# Reading an antibody interface on an XRE family regulator

The target is a transcriptional regulator of the XRE family from Chloroflexota, possibly just one domain of it. The site is a mostly helical surface with short loops, where charged side chains mix with hydrophobic ones. The binder is an antibody Fv.

Target sequence: MNSHLRILIAQKELRERRRLSVRVIAEESGASRSAIERLMNNTIREVPLDDLARLCVWLDCQPGDILRLEPLPEEPAR

Starting design: VH: QITLKESGPTLVKPTQTLTLTCTFSGFSASDLNLKVSWIRQPPGKALEWLASIWGLDFKFNNPSLKSRLTVTKDTSKNQVVLTMTNMDPVDTATYYCARRMFNIHTDELRFIWGQGTLVTVSS VL: DIQMTQSPSSLSTSVGDRVTITCRASQDIGYKLAWYQQKPGKAPKLLIYAADNLESGVASRFSGSGSGTDFTFTISSLQPEDVATYFCQQYSVLSWTFGQGTKLEIK

In silico complex, binder last:
Amino acid sequence: MNSHLRILIAQKELRERRRLSVRVIAEESGASRSAIERLMNNTIREVPLDDLARLCVWLDCQPGDILRLEPLPEEPAR
Amino acid sequence: QITLKESGPTLVKPTQTLTLTCTFSGFSASDLNLKVSWIRQPPGKALEWLASIWGLDFKFNNPSLKSRLTVTKDTSKNQVVLTMTNMDPVDTATYYCARRMFNIHTDELRFIWGQGTLVTVSS
Amino acid sequence: DIQMTQSPSSLSTSVGDRVTITCRASQDIGYKLAWYQQKPGKAPKLLIYAADNLESGVASRFSGSGSGTDFTFTISSLQPEDVATYFCQQYSVLSWTFGQGTKLEIK
């Protein structure tokens, strides 16, 4: 299982023309900082469902957009 | 099918508070992916985004109107409610609620709109 | 606040003519621009998203181009059913803003 959170964050940064630090992601989404850090680093073995739900709503995506079997893509869709 | 319908008063006096209700079907106010927006259009003028409510109680107000706007949801009635204080004749407009749909992979942004309700602010 | 300035404010032309409408953003919005058609008494209809992507089911005579601050909407050959008001919208930031509209009529 791979986390694609870093890709989704990069896409949101481009759309909104701003940087999204872990602190800002935590403040805006309400997800825990530790869950965000592990999802950003693709080192997570488990994720609290509430943290995942908050990130999905905030990112406008589904859990399967964050948690994928595929390795991280090299170039995001435009 | 997804449908939305605005309801509330059609005539409001200056200084009064407007309350508009958006009733919808085909999705639930309790859905975590709820994304409903209020948008208005004064006669012959541009559309203006007012407020949005998303799942998990994410709320966003237009900064130019933020102190006047409150958006809430009523899951038991499958409704979203907009409250706008201190109405003025310049607030005369058609008010729409809409379900926001966004595809994160293609950047497509869509709305499924209600029919709109005209609110006239007049003494 | 990102201001959207649309030109012209109205346009009267003939069936079969090429129609061009422009929209300028007060700051760089990338490609995050949509074009809508609105007929009297109706909600707006999305025609184009991300500056140049035609919405499914929209006639191929409609097109868009541009990026950054300057955007163009084109109807290649005007049809009678295209009489409407057309708006641009930026969605680069959550405070979405719309152009004032271009009222299109047939002579």

HC and LC mark the binder's heavy and light chains, each numbered sequentially rather than by an antibody scheme. Residues without a chain label belong to the target. Every structure and binding outcome here is computed, not measured.

At the start, HC K35 and HC R100 form salt bridges with D60, while HC W54, HC L56 and HC F58 gather around V57. HC F102 lies against R15 and D60, HC I104 meets C61, and the light chain reaches R15 and R17. Each variant is built on the template, meaning the best design so far.

## The heavy chain loops and LC CDR3

Variant 1 changes HC L to P at position 32 and HC F to I at position 58. Relative to the template, the pair makes the predicted interaction neither stronger nor weaker. HC position 32 only grazes V57 with either residue. HC F58 rests on S29 and V57, whereas isoleucine just brushes S29 and R54. A new contact between HC W54 and W58 may offset that loss.

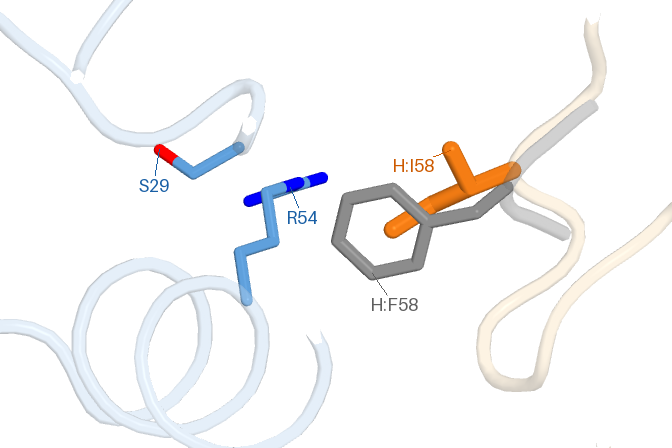
HC F to I at position 58 near S29 and R54, with the old binder laid onto the new pose, the old side chain gray, the new one orange and target residues blue. The close-ups each come from a single predicted structure, whose polar contacts are dashed; the discussion ignores those that don't recur across predictions.

Once HC D to G at position 107 is introduced in variant 2, the modelled interaction persists essentially unaltered. Both residues sit at the fringe of R15, so there seems little to lose. LC K32 picks up contact with E16, but the template stays as it is.

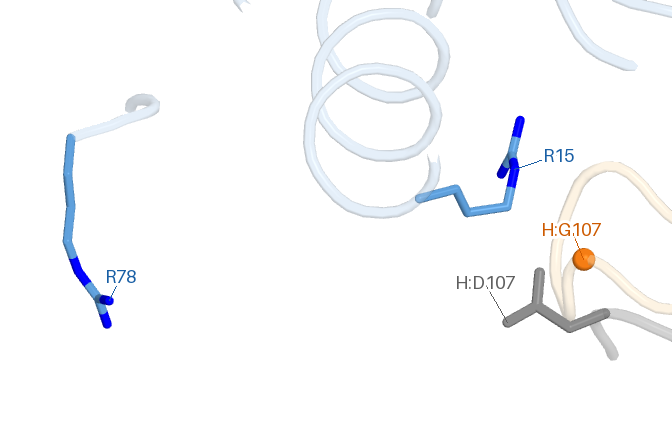
HC D to G at position 107, with target R15 and R78.

Variant 3, HC L to N at position 56, is a predicted setback for binding. Leucine lies across A53, R54 and V57, a patch of carbon-rich surface that probably suits a small polar amide less well. The variant cannot be placed reliably on the target, so its own contacts are unknown.

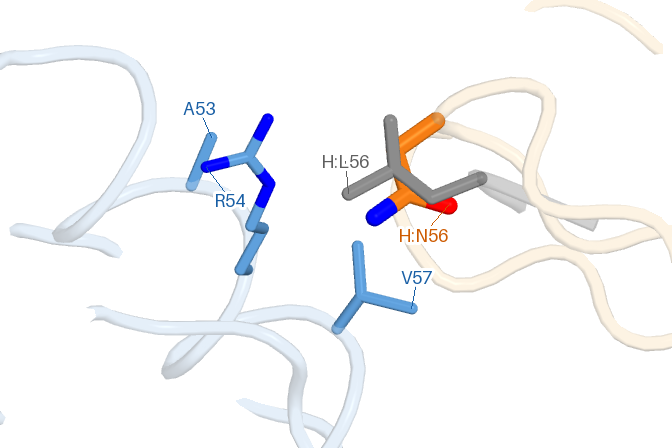
HC L to N at position 56, with target A53, R54 and V57.

In variant 4, LC S to N at position 92 makes the computed interaction weaker than the template's. This CDR3 serine only skims E16, and the variant has no dependable pose, so the contacts do not explain the loss.

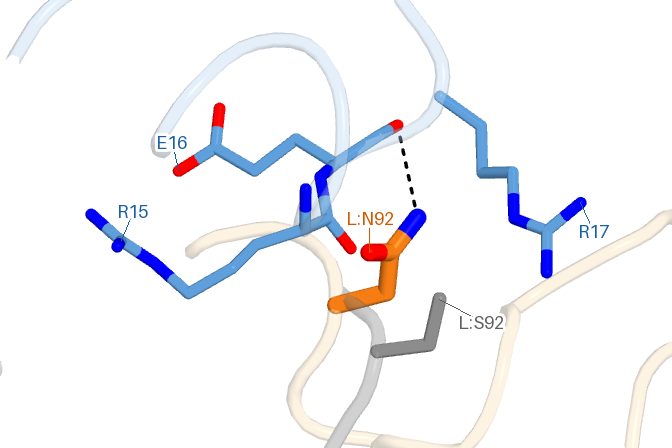
LC S to N at position 92, with target R15, E16 and R17.

Once variant 5 introduces HC G to F at position 55 and HC L to Q at position 56, the predicted interaction weakens. A ring replaces a glycine at the edge of V57, and an amide again replaces the leucine covering A53, R54 and V57. Crowding or lost hydrophobic contact could be responsible, but the pose is uncertain and the mutations cannot be separated.

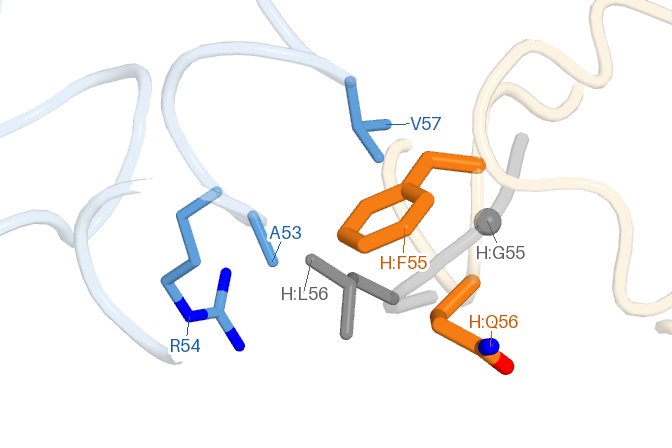
HC G to F at position 55 and L to Q at position 56, laid onto the earlier design's pose beside target A53, R54 and V57.

## LC CDR1 and HC CDR1

Variant 6 pairs LC Y to A at position 31 with LC K to L at position 32. Together they are a large improvement for predicted binding, and this becomes the template. The tyrosine has no consistent partner, whereas alanine nestles against E16 and R17 and makes a backbone-to-backbone hydrogen bond with E16. Next door, a lysine against R15 gives way to a leucine against E16 and R18. A smaller residue may let the backbones approach, and shedding a positive charge may help beside so many arginines.

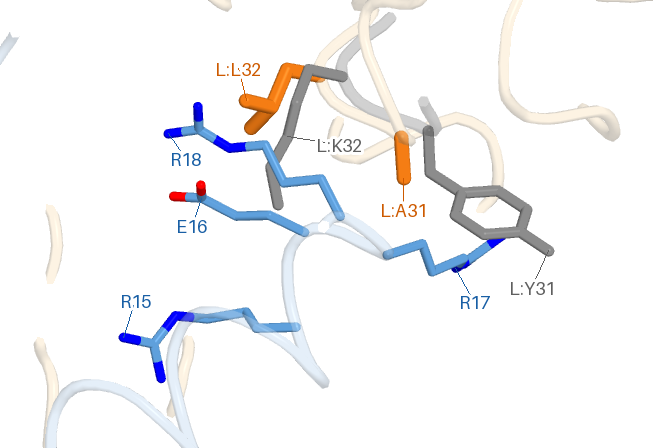
LC Y to A at position 31 and K to L at position 32, with the old binder laid onto the new pose beside target R15, E16, R17 and R18.

Relative to this new template, variant 7, HC K to L at position 35, makes the modelled interaction far weaker. Lysine presses on V57, donates a hydrogen bond to its backbone and pairs with D60. Leucine can supply neither polar interaction, which likely explains the loss, and no trustworthy pose emerges.

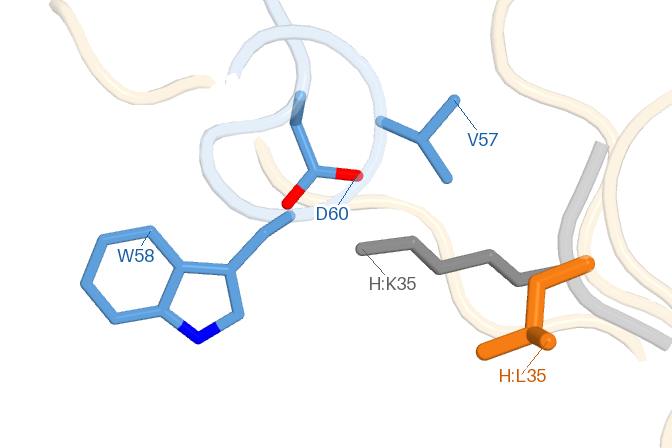
HC K to L at position 35, laid onto the earlier design's pose beside target V57, W58 and D60.

With LC L to N at position 32 in variant 8, the computed interaction weakens. Asparagine keeps leucine's contact with E16 but loses R18, and LC A31 no longer packs against E16. Leucine seems the better match for the nonpolar stems of these long, charged side chains.

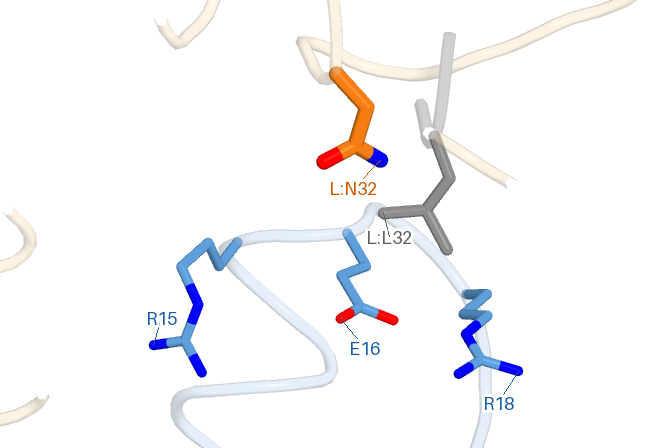
LC L to N at position 32, with target R15, E16 and R18.

## HC CDR2, LC CDR1 and HC CDR3

Variant 9 combines HC L to P at position 56 with HC F to K at position 58, a neutral change for predicted binding. Proline gives up A53 and only grazes V57, while lysine leaves phenylalanine's place on R54 for the margin of S29 and G30. HC D57 gains a salt bridge with R54, which may compensate. Neither mutation is kept.

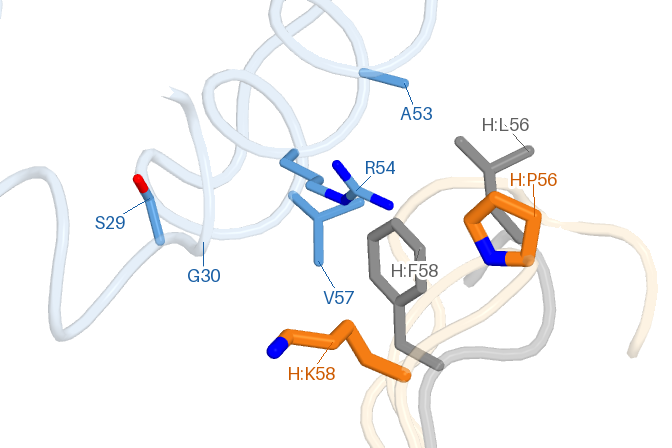
HC L to P at position 56 and F to K at position 58, with target S29, G30, A53, R54 and V57.

In variant 10, LC G to W at position 30 leaves the expected interaction about as strong as the template's, and is not retained. Glycine hardly reaches E16 and R17. Tryptophan lies against R18, but LC L32 loses that same residue, so one contact appears simply to replace another.

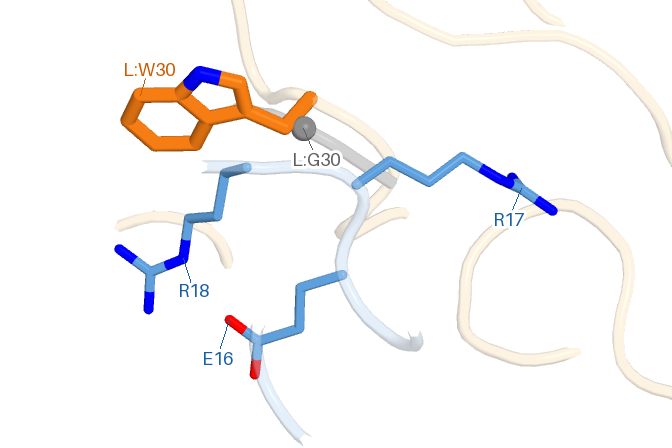
LC G to W at position 30, with target E16, R17 and R18.

Variant 11 carries HC L to V at position 56, HC H to N at position 105 and LC G to Y at position 30. Once they are introduced, the predicted interaction weakens. Tyrosine reaches R18, but valine loses leucine's hold on A53 and V57, and asparagine loses a faint contact with D65. HC F58 shifts from R54 to E28, S29 and G30. The salt bridge from HC R100 to D60 and the packing of LC A31 against E16 also disappear. No single mutation can be blamed.

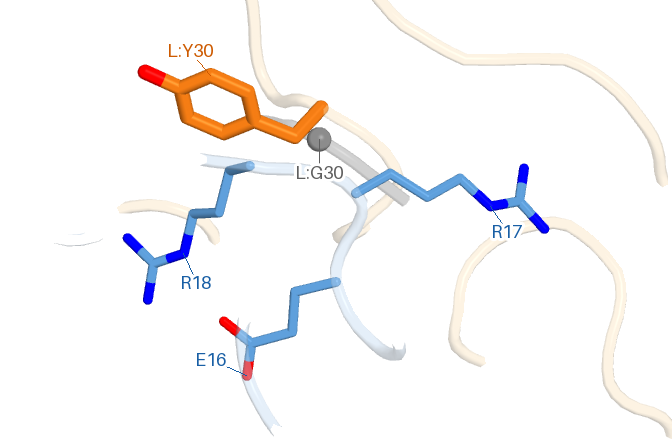
LC G to Y at position 30, with target E16, R17 and R18.

Variant 12 makes three HC mutations: F to R at position 58, I to F at position 104 and D to K at position 107. The set improves computed binding and becomes the template. Arginine trades contact with R54 for packing against S29 and hydrogen bonds to the backbone of E28 and S29. Phenylalanine keeps C61 and D65 and exchanges D60 for L8. Lysine still touches R15, but replaces a salt bridge with neighboring positive charges. That looks unfavorable, a reminder that a better variant need not benefit from every mutation it carries.

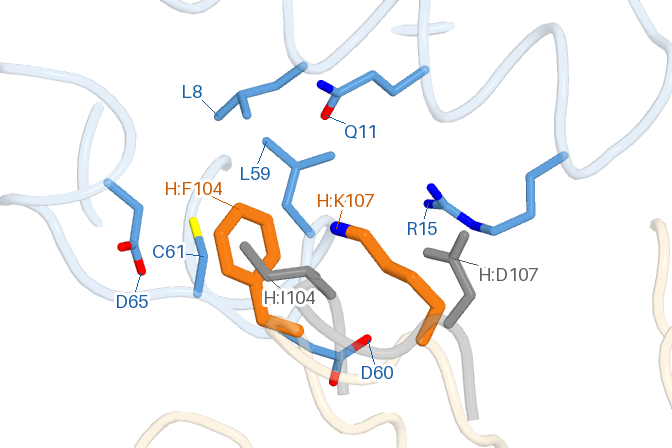
HC I to F at position 104 and D to K at position 107, with target L8, Q11, R15, L59, D60, C61 and D65.

## Around target E16 and C61

Relative to the template, variant 13, LC A to D at position 31, makes the predicted interaction weaker. Alanine's backbone hydrogen bond with E16 and its contact with R17 both vanish, perhaps because E16 repels the new carboxylate. The heavy chain's contacts shift too: among other changes, HC H105 gains a hydrogen bond to D65 while HC F102 leaves R15.

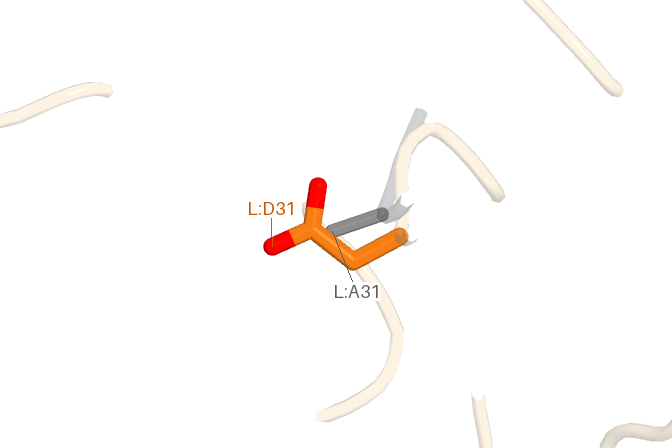
LC A to D at position 31, with the old binder laid onto the new pose and no target residue close enough to draw.

Once LC L to H at position 32 enters in variant 14, the modelled interaction weakens sharply. Like asparagine, histidine keeps E16 but loses R18, again suggesting that a polar residue is a poor substitute here. HC L56 also loses V57, though these changes do not clearly account for the size of the drop.

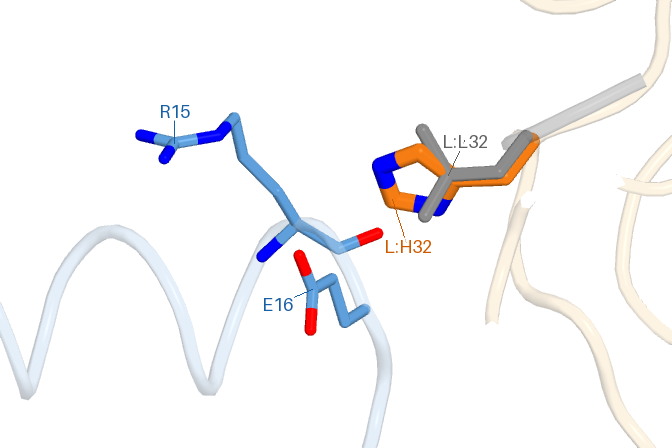
LC L to H at position 32, with the old binder laid onto the new pose beside target R15 and E16.

Variant 15, HC N to R at position 33 with HC F to I at position 104, is predicted to be neutral for binding, and the template stands. Asparagine's contact with D60 gives way to a glancing one between arginine and Q62. Isoleucine retains C61 but not L8 or D65, and HC L56 loses V57. The ring's wider reach therefore seems dispensable, at least in this pairing.

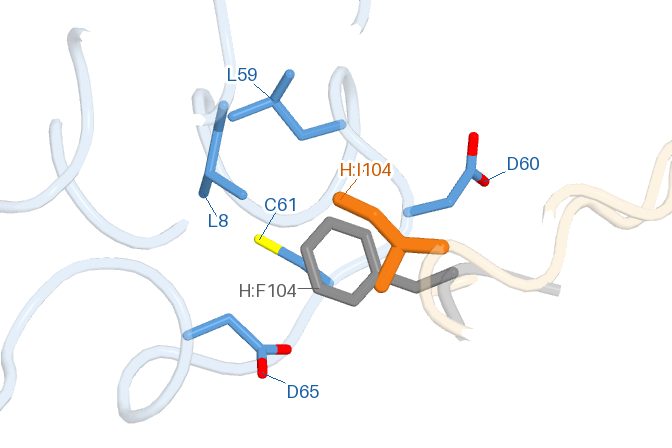
HC F to I at position 104, with target L8, L59, D60, C61 and D65.

## The helices carrying target E28 and R54

In variant 16, LC V to P at position 93 makes the computed interaction stronger than the template's, and it is carried forward. Valine has no stable contact, whereas proline sits against E28 and may also stiffen LC CDR3 in a useful shape. Elsewhere, HC L56 swaps V57 for a backbone hydrogen bond to R54, and HC R58 gains G30 but loses its hydrogen bonds to E28 and S29. HC R100 ends up near the similarly charged K12.

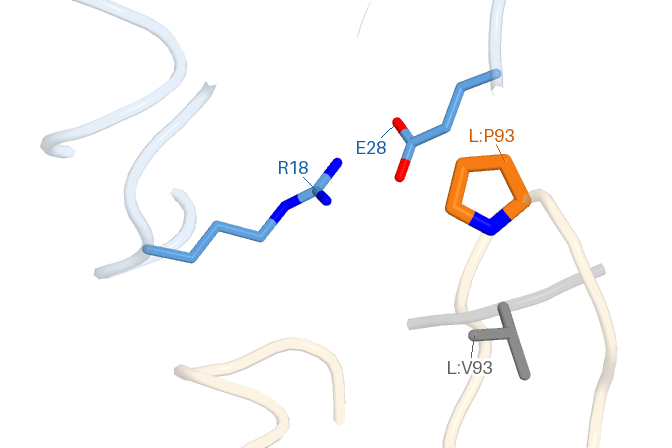
LC V to P at position 93, with target R18 and E28.

Once variant 17 introduces HC L to W at position 56 and LC A to N at position 31, the predicted interaction stays much the same. Tryptophan preserves leucine's contacts and adds packing and a hydrogen bond with D50. Asparagine preserves alanine's and adds a hydrogen bond to the R15 backbone. HC R58 regains its bond to E28, but LC D52 loses a salt bridge with R17, possibly cancelling the gains. Neither mutation is kept.

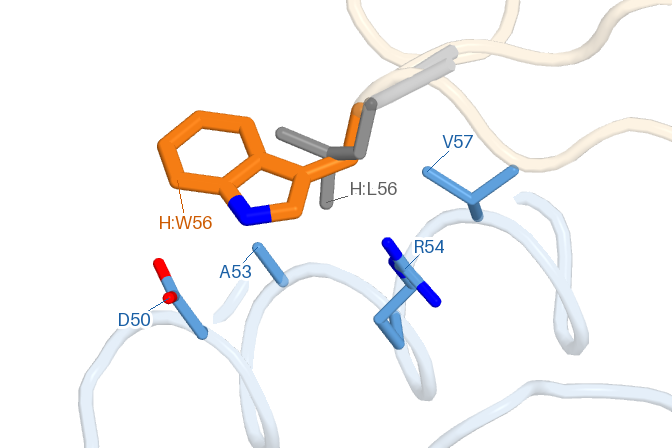
HC L to W at position 56, with target D50, A53, R54 and V57.

## The whole interface

Variant 16 is the best design overall, with far better predicted binding than the start and a confidently modelled interface. It carries HC R58, HC F104, HC K107, LC A31, LC L32 and LC P93.

Final design: VH: QITLKESGPTLVKPTQTLTLTCTFSGFSASDLNLKVSWIRQPPGKALEWLASIWGLDRKFNNPSLKSRLTVTKDTSKNQVVLTMTNMDPVDTATYYCARRMFNFHTKELRFIWGQGTLVTVSS VL: DIQMTQSPSSLSTSVGDRVTITCRASQDIGALLAWYQQKPGKAPKLLIYAADNLESGVASRFSGSGSGTDFTFTISSLQPEDVATYFCQQYSPLSWTFGQGTKLEIK

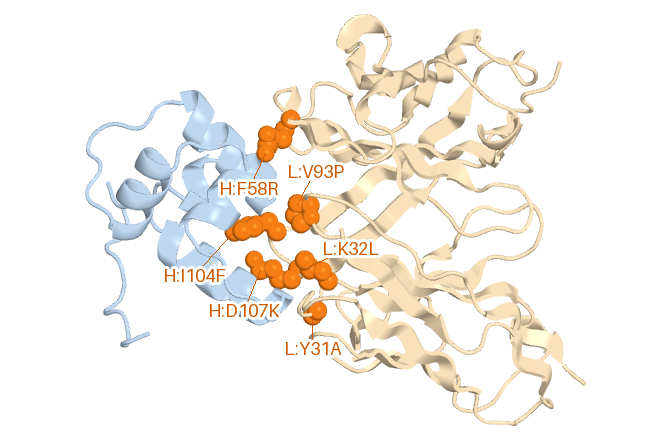
The final complex, with the target pale blue, the binder pale orange and side chains that differ from the start as orange spheres.

The predictions favor lysine at HC 35 to engage D60 and the V57 backbone, leucine at LC 32 to span E16 and R18, and proline at LC 93 against E28. At LC 31 they favor a small, uncharged residue that allows the backbone hydrogen bond with E16. Leucine suits HC 56 beside A53 and R54, although proline and tryptophan are tolerated alongside other mutations. HC R58, HC F104 and HC K107 are supported only as a group.

They disfavor leucine at HC 35 and histidine at LC 32 most strongly, followed by aspartate at LC 31 and asparagine at HC 56, LC 32 or LC 92. Extra bulk at LC 30 brings no predicted benefit.